The binder covers a mixed surface on a bacterial transferase, where aromatic side chains lie among lysines and glutamates, and glycines leave parts of the backbone accessible. Both helices and loops contribute to the site.

Target sequence: MKKVLTYGTFDLLHHGHINLLKRAKALGDYLTVAVSTDEFNLGKGKVCTYPYEERAQILEAIRYVDKVIPESNWEQKIRDVQENDIDVFVIGDDWKGKFDFLKEYCQVVYLPRTEGISTTQIKETLSGQ

Starting minibinder, 65 residues: GNNRNYSPAERKYRRMLKAAMEAEFDAYMKREMKAARKKGDKAMIRALKALRKSFAEFMAEEFAD

This is the structural model for those sequences.
């Protein structure tokens, strides 16, 4: 069984998120998604529309997602890979090179994001109407 | 995103957040590096050093002016 790990905020899910999750799952057989906690996002100056518990619950219902874990800090990445027996770590390519420290333990893949959609754009659209 | 127009109160809060995140990371790094050195785990030592560099870059971006 080939296990895949990806990280993200996953607020206000849209088809770009689904495409990323589908492509991540296709790299293996079992997809674990680490979802940023509200505390971690606040440290980064980011406020989500939905709290962590709701974002995680929604992700657990997605066909491609097999397990959800919290992302609480930067340093957990090595432990997450080791504790979840990860074979492939995948993340958006705006992070290219930043996770190469994981190459000691798993394959690292940087994927381009789906163009034209962001949580910020969705929030602006809903607020404008 | 970065924002250069923080109020004095917001700047104080951001300094406290930065210090807290750095302290948490430093404690983690000291603990994990000590364990890795005791075990002679060279792959973990290399990974932890690269993680420290990655953390420093992340923090510089998040707390940039």
């Amino acid at each position: 069984m080939k296990k895949v790990l990806t990280y993200g905020t996953f607020d206000l899910l849209h088809h770009g998120h689904i495409n990323l999750l589908k492509r991540a799952k296709a790299l293996g057989d079992y997809l674990t998604v680490a979802v940023s906690t509200d505390e971690f996002n606040l440290g980064k100056g980011k406020v989500c529309t939905y709290p962590y518990e709701e974002r995680a619950q929604i992700l657990e219902a997605i066909r491609y997602v097999d397990k959800v874990i919290p992302e609480s800090n930067w340093e957990q990445k090595i432990r997450d890979v080791q504790e979840n027996d990860i074979d492939v770590f995948v993340i958006g390519d705006d992070w290219k090179g930043k996770f190469d420290f994981l190459k000691e333990y798993c394959q690292v893949v940087y994927l381009p994001r789906t163009e034209g959609i962001s949580t910020t754009q969705i929030k602006e659209t809903l607020s404008g109407q | 995103g970065n924002n250069r127009n923080y109020s004095p109160a917001e700047r104080k809060y951001r300094r406290m957040l930065k210090a807290a995140m750095e302290a948490e990371f430093d404690a983690y790094m000291k603990r994990e590096m000590k364990a890795a050195r005791k075990k002679g785990d060279k792959a973990m030592i290399r990974a932890l050093k690269a993680l420290r560099k990655s953390f420093a870059e992340f923090m510089a971006e998040e707390f940039a002016d």

The target's Trp74, Ile78, Trp95, Phe101 and Tyr105 provide nonpolar surface, while Lys44, Glu75, Lys98 and Glu104 carry charge. Every binding outcome here is computed from the interface of a predicted structure; nothing is measured. Each step modifies the best design so far, called the incumbent. The first incumbent is the starting design, which cannot be placed on the target with confidence.

## Step 1: Tyr28 and Leu51

The binder replacements p.Tyr28His + p.Leu51Ile, in helix 1 and helix 2 respectively, are predicted to destabilize the complex. Neither design has a reliable binding mode, so contacts cannot explain the difference, and the two effects cannot be separated. The starting design stays.

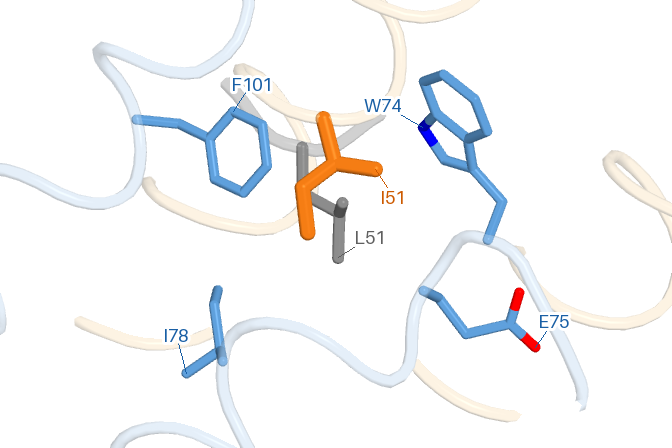
The p.Leu51Ile replacement, with the old side chain in gray, the new one in orange, and target Trp74, Glu75, Ile78 and Phe101 in blue. In every panel, a dashed line is a polar contact in that particular model; only those that persist from model to model count as bonds in the text.

## Step 2: Leu51

With p.Leu51Gln alone, predicted binding is greatly improved. The binder now takes a defined position, in which Gln51 hydrogen-bonds to the backbone of target Trp74 and rests against Ile78 and Phe101. Glutamine probably suits this spot because its methylenes can meet nonpolar neighbors while its amide reaches a backbone group that leucine cannot satisfy. This variant becomes the incumbent.

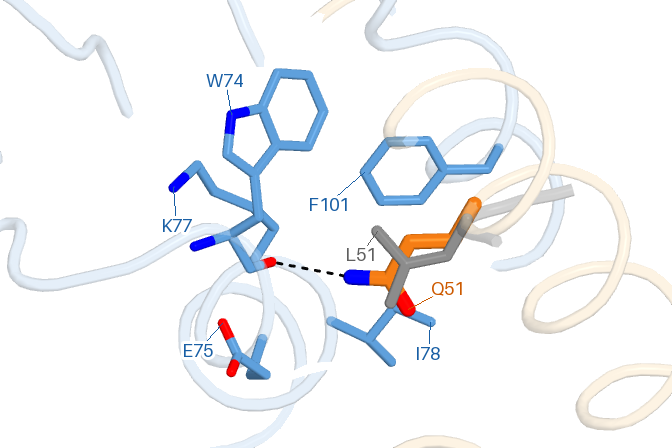
The p.Leu51Gln replacement among target Trp74, Glu75, Ile78 and Phe101.

## Step 3: Ser54

Further along helix 2, p.Ser54Asp is expected to hurt badly. The incumbent's serine hydrogen-bonds to the backbone of target Lys98 and touches Phe101, whereas the variant has no dependable placement. Aspartate lacks the hydroxyl donor and would put a charge beside an aromatic ring, either of which could account for the loss. Ser54 is kept.

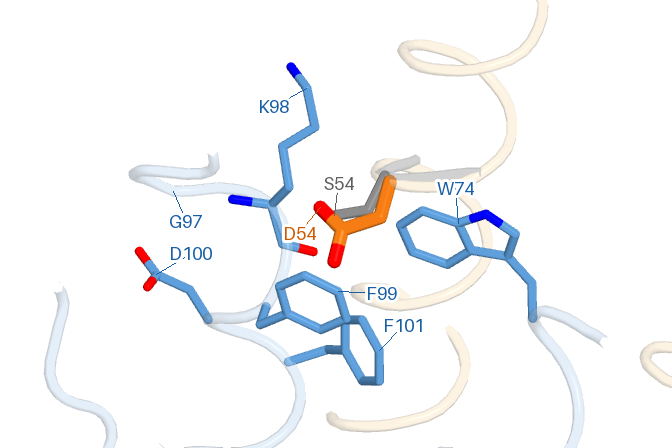
The p.Ser54Asp variant laid onto the incumbent's pose, near target Gly97, Lys98 and Phe101.

## Step 4: Gln51

Predicted binding is sharply reduced by p.Gln51Glu. Glutamine's contacts with target Trp74, Ile78 and Phe101 give way to an uncertain arrangement. Glutamate has nearly the same shape, which points to chemistry as the cause: it cannot donate a hydrogen bond, and its charge is costly to bury. Gln51 stays.

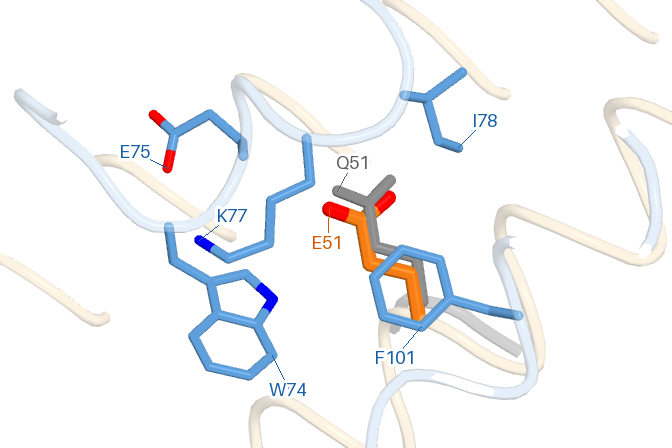
Target Trp74, Glu75, Ile78 and Phe101 around p.Gln51Glu.

## Step 5: Glu62

Near the end of helix 2, p.Glu62Trp leaves predicted binding essentially unchanged. Glutamate lies against target Lys44. Tryptophan keeps that contact, touches Gly43 and hydrogen-bonds to its backbone, but binder Phe58 loses its own contact with Lys44. Gain and loss may cancel, and the replacement is not carried forward.

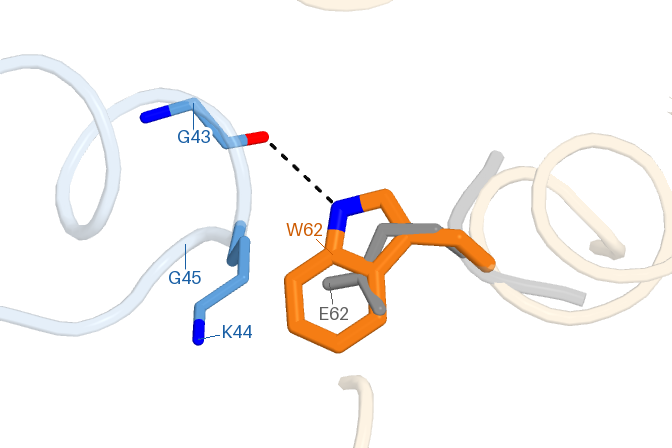
The p.Glu62Trp replacement beside target Gly43, Lys44 and Gly45.

## Step 6: Ala50 and Phe58

Together, p.Ala50Glu + p.Phe58Asp are predicted to destabilize the complex severely. In the incumbent's helix 2, Ala50 meets target Phe101, and Phe58 sits against Lys44, Trp74 and Trp95. The variant cannot be positioned reliably. Both replacements bring carboxylates toward aromatic surface, a likely mismatch, though either could be responsible. Both are dropped.

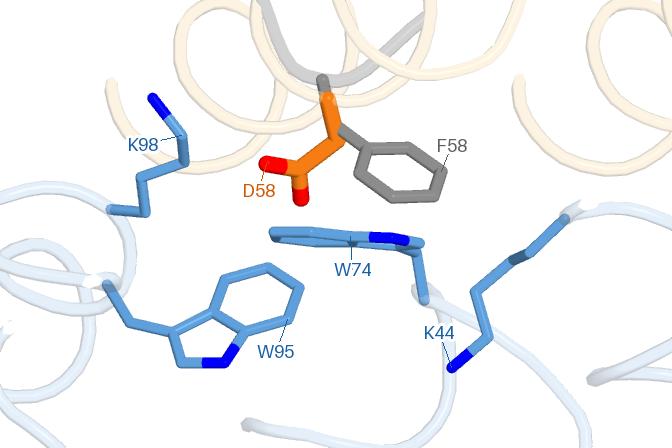
The p.Phe58Asp replacement overlaid on the incumbent's pose, with target Lys44, Trp74, Trp95 and Lys98.

## Step 7: Ala47

The small change p.Ala47Ser greatly reduces predicted binding. This helix 2 alanine rests against target Glu104, and with serine the binding mode becomes uncertain. An added hydroxyl may be poorly accommodated in a close fit, and serine also favors helices less than alanine does. The incumbent stands.

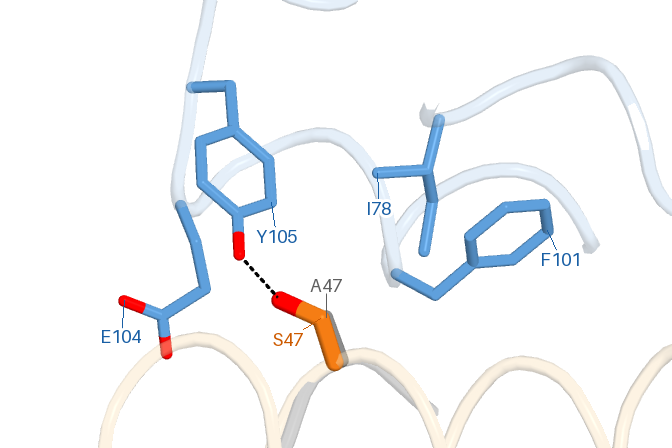
The p.Ala47Ser replacement near target Ile78, Phe101, Glu104 and Tyr105.

## Step 8: Ala47

At the same position, p.Ala47Tyr is expected to hurt substantially. Alanine's contact with target Glu104 is again exchanged for an unreliable placement. A phenol ring may simply not fit where the helix approaches the target, and together with the serine result this suggests a need for something both small and nonpolar. Alanine remains.

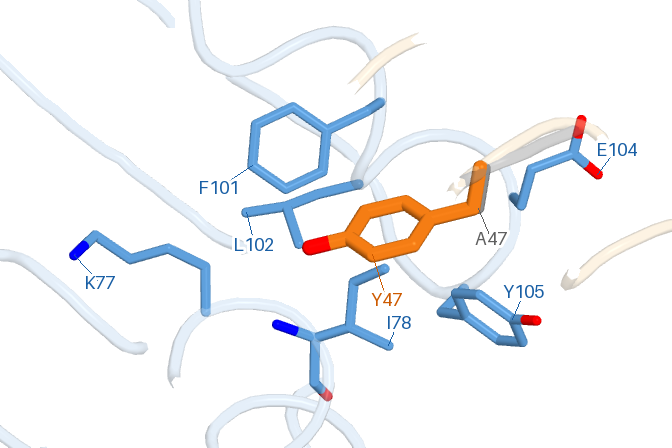
The p.Ala47Tyr variant superimposed on the incumbent's pose, among target Ile78, Phe101, Glu104 and Tyr105.

## Step 9: Glu24

In helix 1, p.Glu24Ser is predicted to stabilize the complex. The glutamate only grazes target Glu75, whereas serine hydrogen-bonds to it. Elsewhere, binder Phe63 gains contact with target Gly43. The likely benefit is that an acid facing another acid gives way to a neutral donor. Ser24 joins Gln51 in the incumbent.

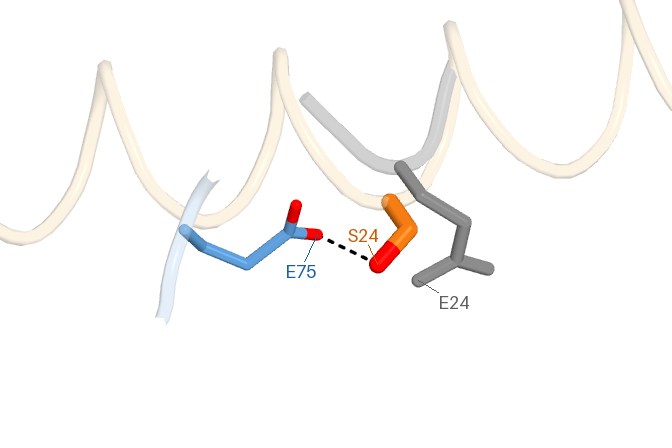
The p.Glu24Ser replacement opposite target Glu75.

## Step 10: Ala43 and Phe58

Predicted binding is improved by p.Ala43Arg + p.Phe58Ile, both in helix 2. Ala43 scarcely reaches target Glu104 and Tyr105, while the longer arginine lies against both, bringing positive charge toward the acid. Ile58 retains phenylalanine's contacts with target Trp74 and Trp95 and trades Phe40 and Lys44 for Lys98.

Binder Met21 also gains contact with target Gly43, while binder Ser54 and Glu62 lose touch with Trp74 and Lys44, respectively. Neither replacement can be credited alone, and both are carried forward.

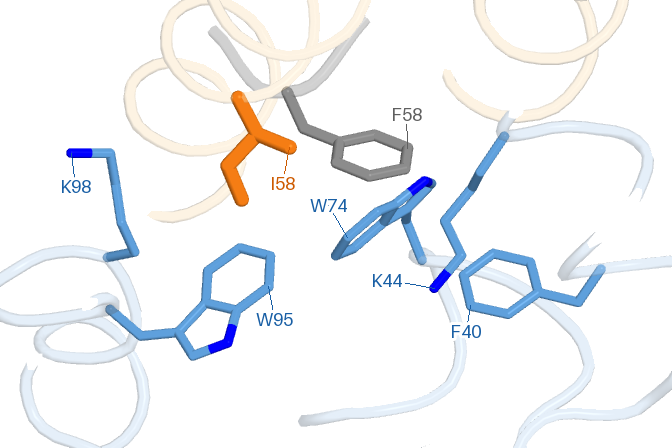
The p.Phe58Ile replacement with target Phe40, Lys44, Trp74, Trp95 and Lys98.

## Step 11: Gln51

A large drop in predicted binding follows p.Gln51Val. The incumbent's glutamine bonds to the backbone of target Trp74 and touches Phe101; the valine variant finds no convincing position. Valine is short, branched and unable to form side-chain hydrogen bonds. Alongside the leucine and glutamate results, this suggests a preference for a neutral polar group with some reach. Gln51 is retained.

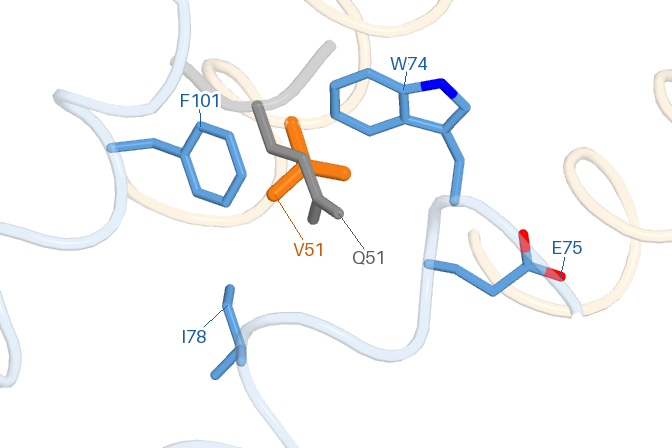
Target Trp74, Glu75, Ile78 and Phe101 surrounding p.Gln51Val.

## Step 12: Ser54

The replacement p.Ser54Glu is predicted to destabilize the complex strongly. Serine bonds to the backbone of target Lys98 and contacts Phe101, but no trustworthy contacts can be assigned to glutamate. Since acids of both lengths fare poorly, the charge or the missing donor is a plausible cause, although crowding is also possible. Serine stays.

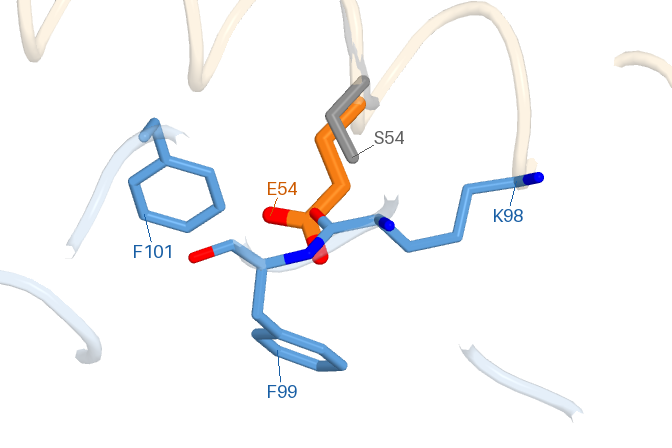
The p.Ser54Glu variant laid onto the incumbent's pose, beside target Lys98, Phe99 and Phe101.

## Step 13: Arg43

Reversing a charge with p.Arg43Glu is expected to hurt greatly. Where arginine lies along target Glu104 and Tyr105, glutamate puts a negative charge close to Glu104. The backbone hydrogen bond from binder Phe25 to target Glu75 also disappears. Repulsion is the likely explanation, and Arg43 is kept.

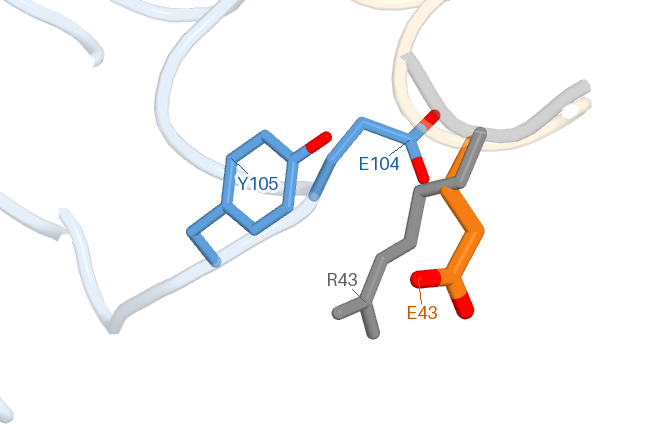
The p.Arg43Glu replacement facing target Glu104 and Tyr105.

## Step 14: Leu17 and Arg46

With p.Leu17Ala + p.Arg46Lys, predicted binding is about the same. In helix 1, alanine keeps leucine's contact with target Gly43 but loses Leu42. In helix 2, lysine preserves arginine's packing and salt bridge with target Glu104. Unless opposing effects cancel, the Leu42 contact seems dispensable and either cation serves. The incumbent is unchanged.

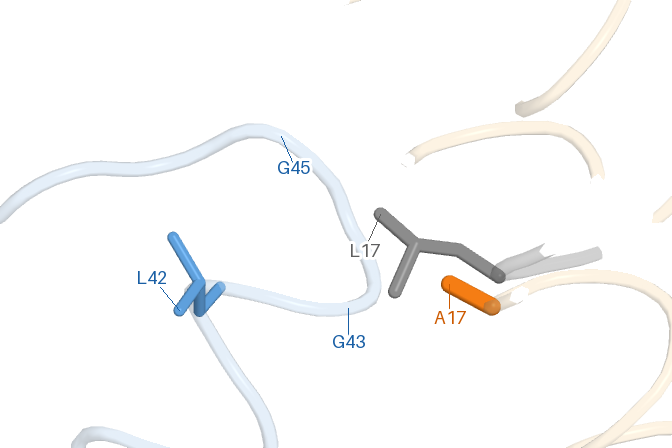
The p.Leu17Ala replacement near target Leu42, Gly43 and Gly45.

## Step 15: Ala47

Predicted binding is much reduced with p.Ala47Lys. Alanine's neighbor on the target, Glu104, could in principle pair with lysine, yet the variant has no well-defined placement. As with serine and tyrosine, the fit appears too close for more than a methyl group. Ala47 remains.

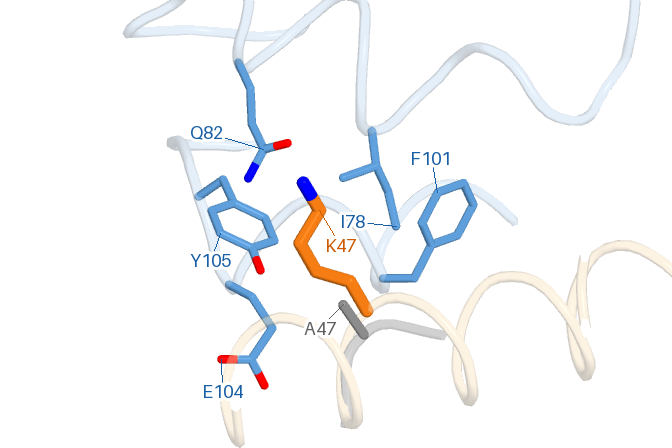
The p.Ala47Lys variant overlaid on the incumbent's pose, with target Ile78, Gln82, Phe101, Glu104 and Tyr105.

## Step 16: Met21

On helix 1, p.Met21Asn is expected to help. Methionine touches target Phe40 and Gly43, whereas asparagine hydrogen-bonds to both the Gly43 backbone and Trp74, and also rests against that tryptophan. Bridging two target segments with a short amide may explain the gain. Binder Glu57 picks up contact with target Lys98, while binder Gln51 loses its bond to the Trp74 backbone, so that particular bond may not be essential. This variant becomes the incumbent.

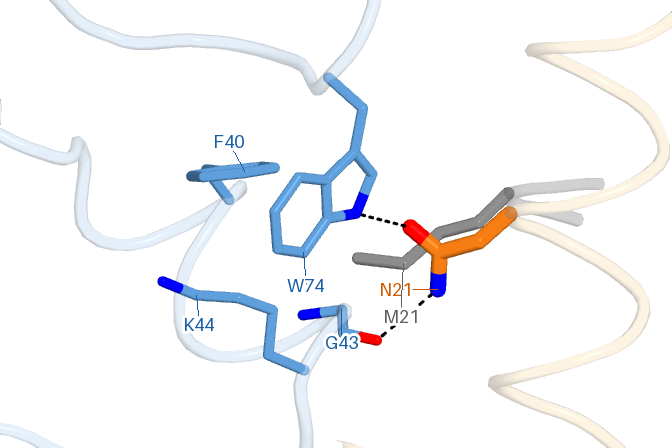
The p.Met21Asn replacement among target Phe40, Gly43, Lys44 and Trp74.

## Step 17: Phe25

One helical turn along, p.Phe25Met makes no appreciable difference to predicted binding. Both residues touch target Glu75 and make a backbone hydrogen bond with it, and methionine also reaches Trp74. Binder Gln51 gains a bond to the Glu75 backbone, but binder Asn21 and Ser54 lose their packing against Trp74 and Phe101, respectively. The shifts appear to balance, and Phe25 stays.

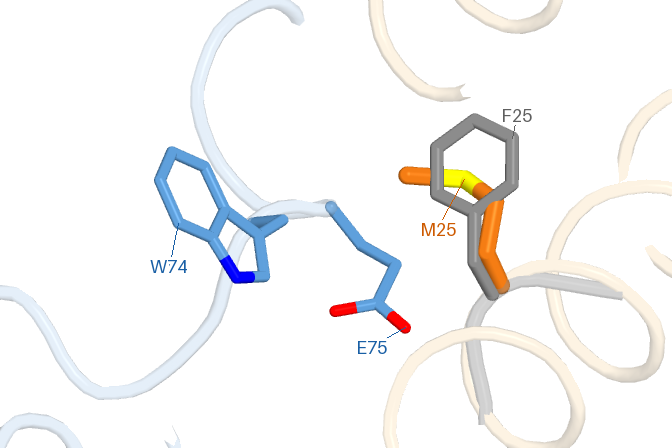
The p.Phe25Met replacement beside target Trp74 and Glu75.

## The highest-ranked design

The step 16 variant ranks best, carrying p.Met21Asn + p.Glu24Ser + p.Ala43Arg + p.Leu51Gln + p.Phe58Ile. Its interface is modelled with confidence, and its predicted binding is far better than that of the starting design.

Final sequence: GNNRNYSPAERKYRRMLKAANEASFDAYMKREMKAARKKGDKRMIRALKAQRKSFAEIMAEEFAD

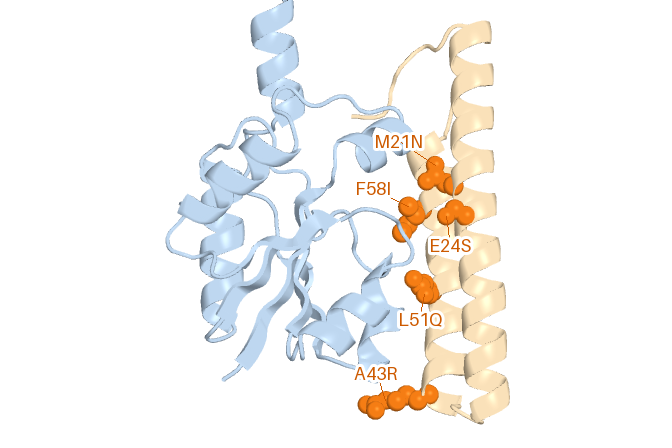
The whole final complex, with the target in pale blue, the binder in pale orange and side chains that differ from the start as orange spheres.

## What this target wants from a binder

The predictions favor a close-fitting helix across target Phe101 and Glu104, with a small nonpolar alanine at binder position 47, a neutral glutamine amide at 51 and a compact serine donor at 54. Near Glu104 they favor arginine over an acid at 43, and appear to accept arginine or lysine at 46. A hydrophobic residue at 58 covers target Trp74 and Trp95. Binder Phe55 and Met59 also meet Trp74, and Glu61 forms a salt bridge with target Lys98, though these three positions are untested.

On helix 1, the predictions favor short, neutral hydrogen-bonding residues: asparagine at 21 for target Gly43 and Trp74, and serine at 24 for Glu75. Binder positions 17, 25 and 62 appear more tolerant.

They disfavor acids at 24, 43, 51 and 54, and at 50 and 58 in combination. Branched aliphatic residues at 51 are also expected to hurt, as is each of the larger side chains tried at 47, even one whose charge complements the target.